Q: The target is a sulfurtransferase from an Omnitrophica bacterium, and the binder is a 92-residue minibinder.

Target sequence: MPKSFKEFVQEARESGIPEIDAKTLKEKMERGDRFVLIDVRDTEDRENGTIPGAIHLSKGKLELKIADEISDPKEEIVLHCGGGSRSLLAAKSLREMGYENVTSLAGGYRGWKELQ

Starting binder: SKKKIKEFERNLREELGFPPELIKKSMKLLEEIKKDVRKKVKKGMSKDKIFEDFRKRAFKFMDEEGLGELARIGLTKPLIRMFLFFYSEAKQ

How does the binder sit?

A: It binds mainly through its third and fourth helices. On helix 3, K47, D48, F51 and R55 meet the target's R31 to R34 stretch and nearby acidic residues. Helix 4 runs across the target's M29, F35, P52, G53 and I55. These structures, and every outcome that follows, are computed predictions rather than binding measurements.

Q: What does I to F at position 73 do?

A: Predicted binding is stronger, and the substitution is kept. On helix 4, isoleucine touches the target's M29 and P52, while phenylalanine also reaches K26, E30 and W112. The larger ring probably fills this patch better, although the binder's K77 loses contact with M29.

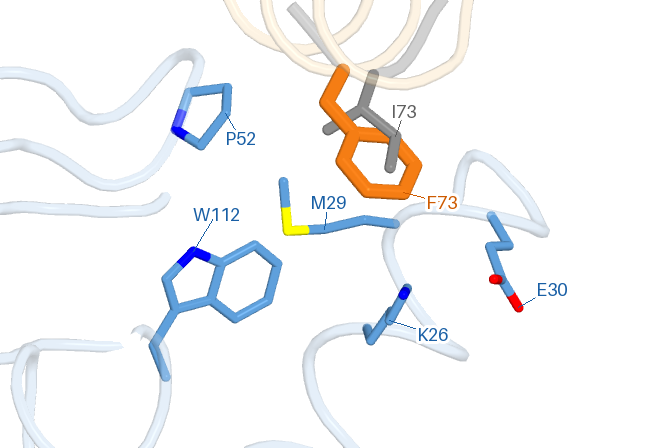
I to F at position 73, with the old side chain gray, the new one orange, and the target's K26, M29, E30, P52 and W112 blue. Throughout, dashed lines are the polar contacts of just the one model drawn; the description keeps to bonds found in a majority of the models.

Q: And K to Y at position 47 with F to Y at position 85?

A: This mutant ranks worse and is dropped. The binder adopts a different pose: Y47 lies against the target's M29, E30 and P52, and Y85 meets R34, where F85 has no steady contact. K47's salt bridges to the target's D72 and E75 are gone, which may matter, but the two substitutions cannot be separated.

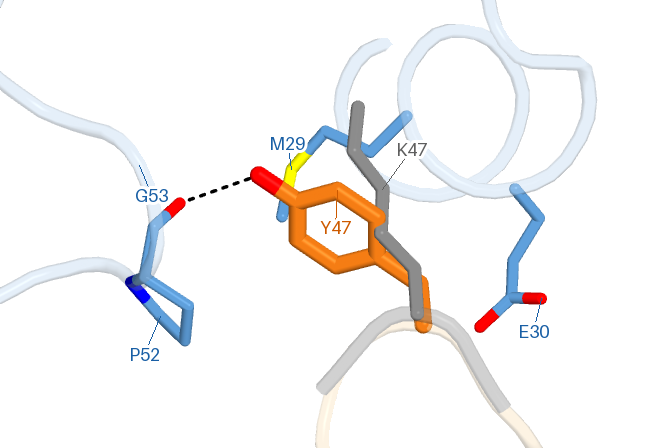
K to Y at position 47 near the target's M29, E30, P52 and G53, with the old binder overlaid on the new pose.

Q: What about P to F at position 78?

A: That is a predicted gain, and it carries forward. Proline only grazes the target's G53, whereas phenylalanine rests against it. Glycine leaves backbone exposed for a ring to cover, and removing proline may also steady helix 4. The binder's K77 regains M29, and its E15 forms a salt bridge with the target's R46.

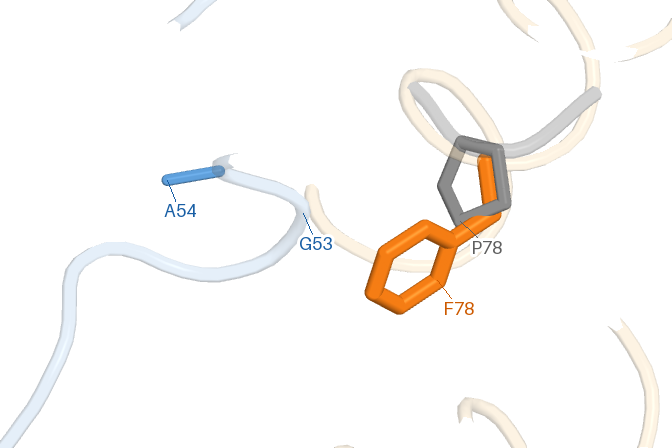
P to F at position 78 beside the target's G53 and A54.

Q: How does F to M at position 51 fare?

A: It is a far poorer predicted binder. F51, on helix 3, lies against the target's R34, and with methionine the binder cannot be placed reliably. A flexible chain may be a poor replacement for a flat ring against arginine.

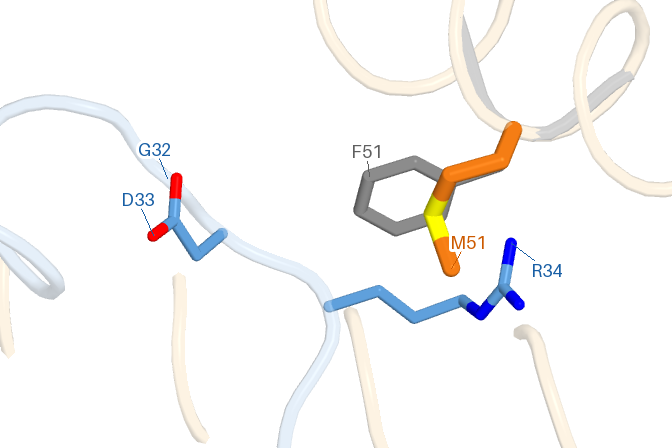
F to M at position 51, overlaid on the earlier pose, by the target's G32, D33 and R34.

Q: What happens with R to S at position 55?

A: Predicted binding is weaker. R55, on helix 3, touches the target's G32 and hydrogen-bonds to the backbone of R31 and G32. Serine keeps no steady contact, presumably because it is too short.

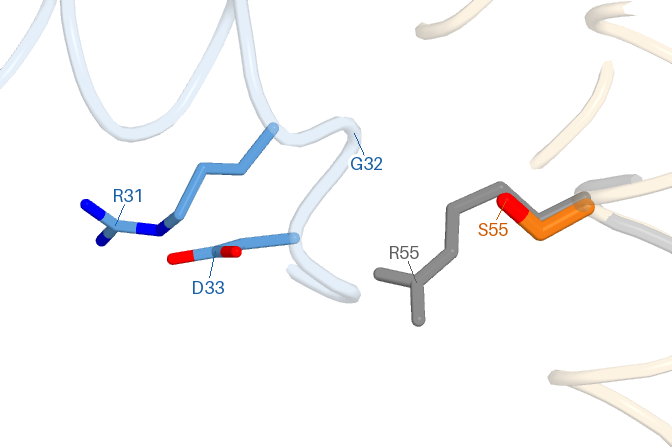
R to S at position 55 near the target's R31, G32 and D33.

Q: And F to Q at position 51?

A: This is a large predicted loss, with no dependable pose. Glutamine offers hydrogen bonds, but apparently they cannot replace the ring's contact with the target's R34.

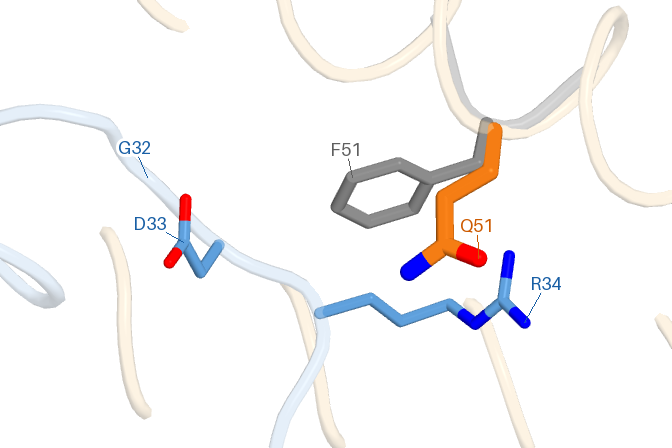
F to Q at position 51, overlaid on the earlier pose, by the target's G32, D33 and R34.

Q: What about E to D at position 15?

A: It is predicted to be harmless, and the best design so far stays. The shorter acid on helix 1 loses the salt bridge to the target's R46, so that bridge seems to contribute little.

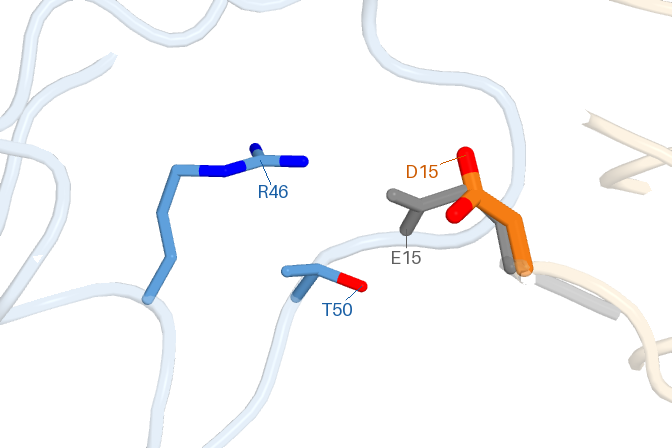
E to D at position 15 near the target's R46 and T50.

Q: Suppose F to L at position 59 comes with F to Q at position 78?

A: The pair is predicted to be harmful. F59, on helix 3, covers the target's R31 and G32, but leucine only brushes R31. Q78 likewise keeps little of the contact with the target's G53. Losing either ring, or both, could explain the result.

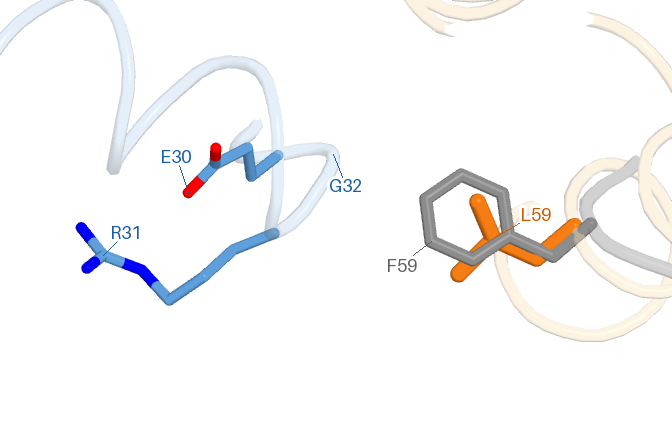
F to L at position 59 beside the target's E30, R31 and G32.

Q: What does F to R at position 51 give?

A: Predicted binding is much weaker, and the pose becomes uncertain. Arginine could repel the target's R34, but neutral methionine and glutamine fare badly too, so the missing ring is the likelier common cause.

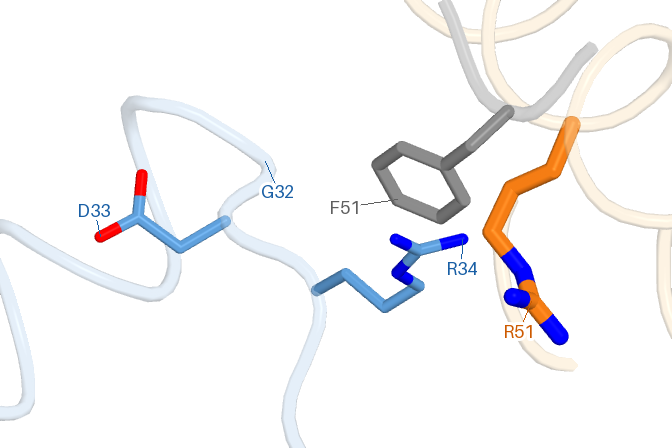
F to R at position 51 by the target's G32, D33 and R34.

Q: And S to Q at position 88?

A: The mutant ranks about the same and is not kept. Either side chain hydrogen-bonds from helix 4 to the target's S71. The binder's K4 loses a hydrogen bond to the target's D68 backbone, at no evident cost.

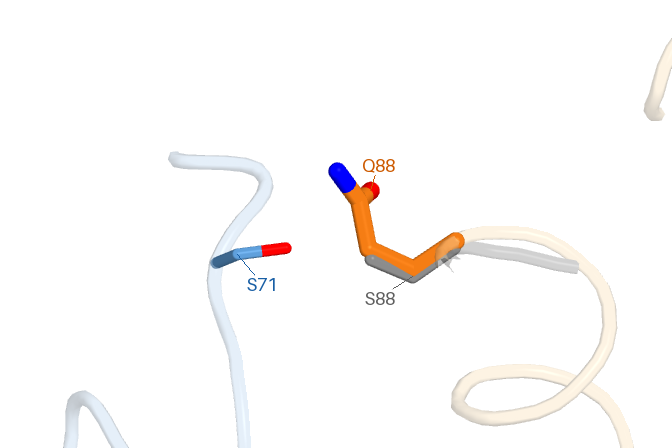
S to Q at position 88 beside the target's S71.

Q: What about F to Y at position 51 with K to Q at position 77?

A: This is a better predicted binder and becomes the best design so far. Y51 keeps a ring against the target's R34, adds contact with D33, and hydrogen-bonds to the backbone of G32 and D33. On helix 4, Q77 still touches the target's F35 and G53 but leaves M29, and its backbone hydrogen-bond partners shift from D33 and F35 to F35 and L37. An amide can both donate and accept, which may suit that strand edge.

Neither substitution can take the credit alone. The gain comes despite the binder's R55, L84 and S88 losing contacts with the target's R31, R34 and S71, respectively.

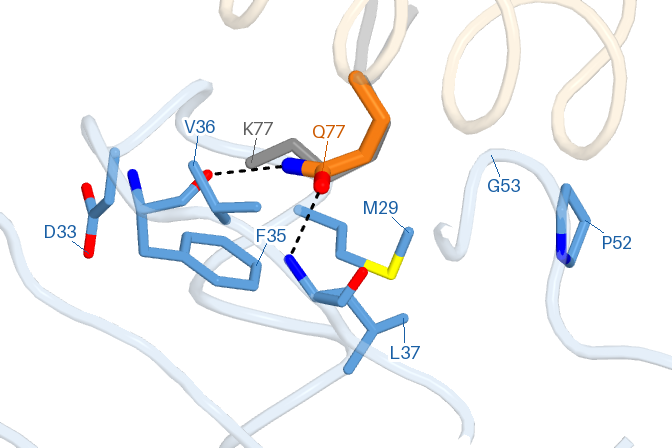
K to Q at position 77 among the target's M29, D33, F35, V36, L37, P52 and G53.

Q: How does R to H at position 81 compare?

A: Predicted binding is essentially unchanged, so arginine stays. Histidine, on helix 4, still touches the target's I55 and adds hydrogen bonds to the target's E69. Other changes may cancel out: the binder's F78 gains the target's I55, for example, while Q77 loses its bond to L37.

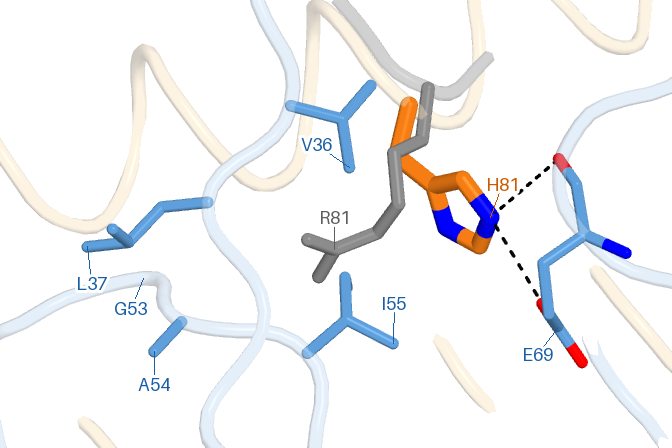
R to H at position 81 near the target's V36, L37, G53, A54, I55 and E69.

Q: And R to E at position 55 with L to S at position 84?

A: The mutant ranks far worse, with no reliable placement. Beforehand, R55 rests on the target's G32, and L84, on helix 4, on its E75. Glutamate may be unwelcome near backbone carbonyls, and serine removes nonpolar bulk, but their separate effects are unknown.

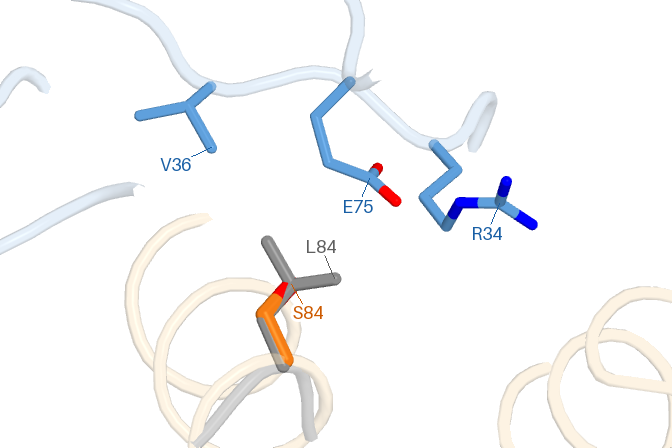
L to S at position 84, overlaid on the earlier pose, near the target's R34, V36 and E75.

Q: What about R to K at position 38 with L to E at position 70?

A: The predicted effect is neutral, and neither is kept. Position 38, on helix 2, has no steady target contact either way. On helix 4, glutamate touches the target's P52 as leucine does, suggesting that this spot tolerates a charge.

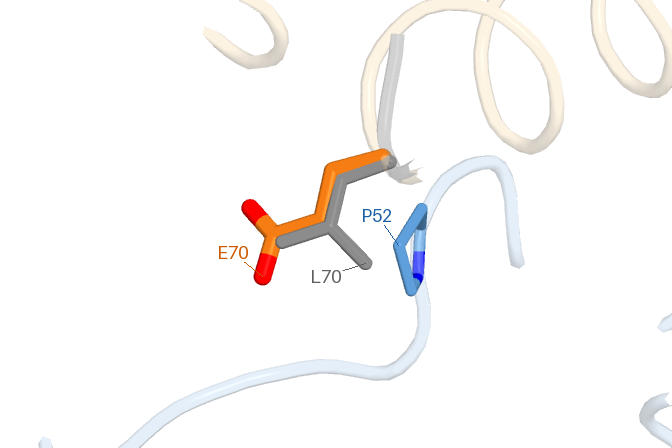
L to E at position 70 beside the target's P52.

Q: What follows from K to M at position 47 with E to G at position 69?

A: A predicted loss. M47 still touches the target's R34 but cannot form salt bridges with D72 and E75. G69, on helix 4, gives up the bridge to the target's K26, though it also removes a like charge near E30. The binder's Q77 and I80 lose contacts with the target's L37 and R34 as well. The lost charge pairs are a plausible cause, but neither substitution is isolated.

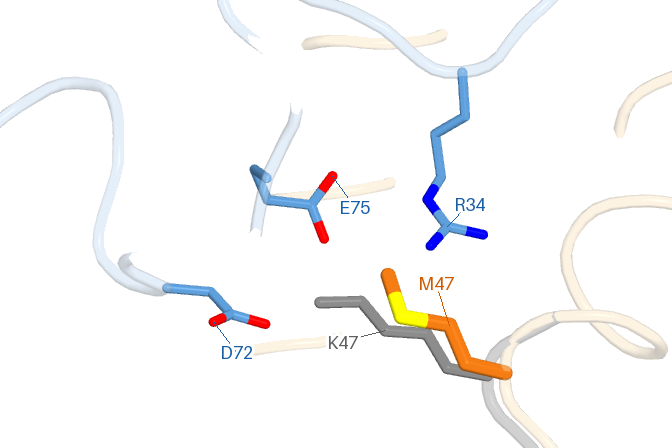
K to M at position 47 near the target's R34, D72 and E75.

Q: And S to A at position 88?

A: It makes no real predicted difference. Serine only skims the target's S71 in the best design so far, and alanine does likewise. As with glutamine, the side chain here seems to matter little.

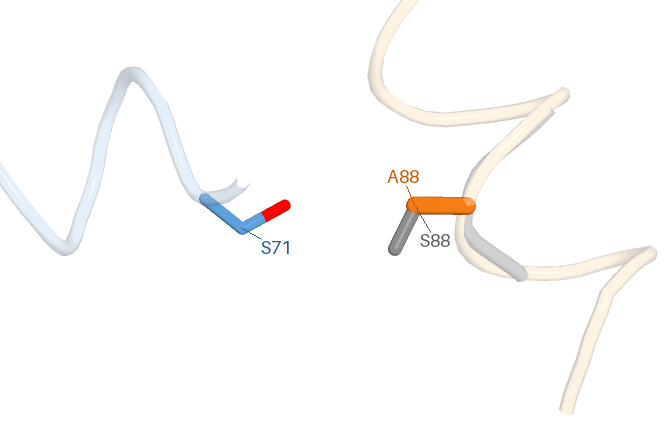
S to A at position 88 beside the target's S71.

Q: Which design comes out best overall?

A: The one with I to F at position 73, P to F at position 78, F to Y at position 51 and K to Q at position 77. It ranks far better than the start, with a confidently predicted interface.

Final binder: SKKKIKEFERNLREELGFPPELIKKSMKLLEEIKKDVRKKVKKGMSKDKIYEDFRKRAFKFMDEEGLGELARFGLTQFLIRMFLFFYSEAKQ

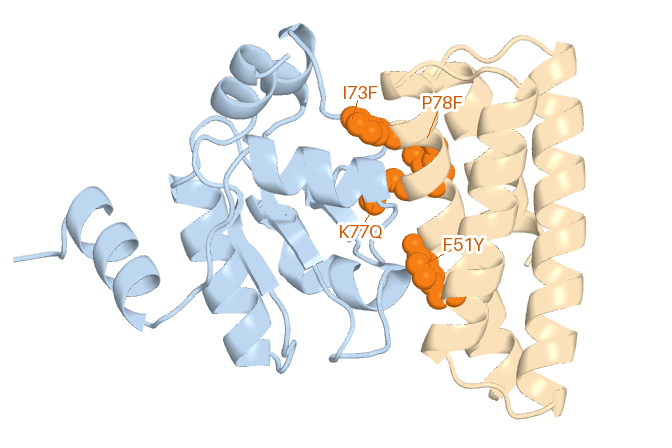
The final complex, with the target pale blue, the binder pale orange and the side chains that differ from the start as orange spheres.

Q: What does this target want from a binder?

A: The predictions favor aromatic rings at binder position 51 against the target's R34, at 73 across M29, P52 and W112, and at 78 over G53. They also favor a long hydrogen-bond donor such as arginine at 55, by the target's G32. Tyrosine at 51 and glutamine at 77, both bonding to target backbone, are favored as a pair.

With less certainty, since they change only in combination, the binder's F59 and L84 are worth keeping for packing, and its K47 and E69 for salt bridges. Positions 15, 38, 70, 81 and 88 tolerate the substitutions tried. The predictions argue against shortening residue 55 to serine, against stripping out both charges at 47 and 69, and above all against losing the ring at 51.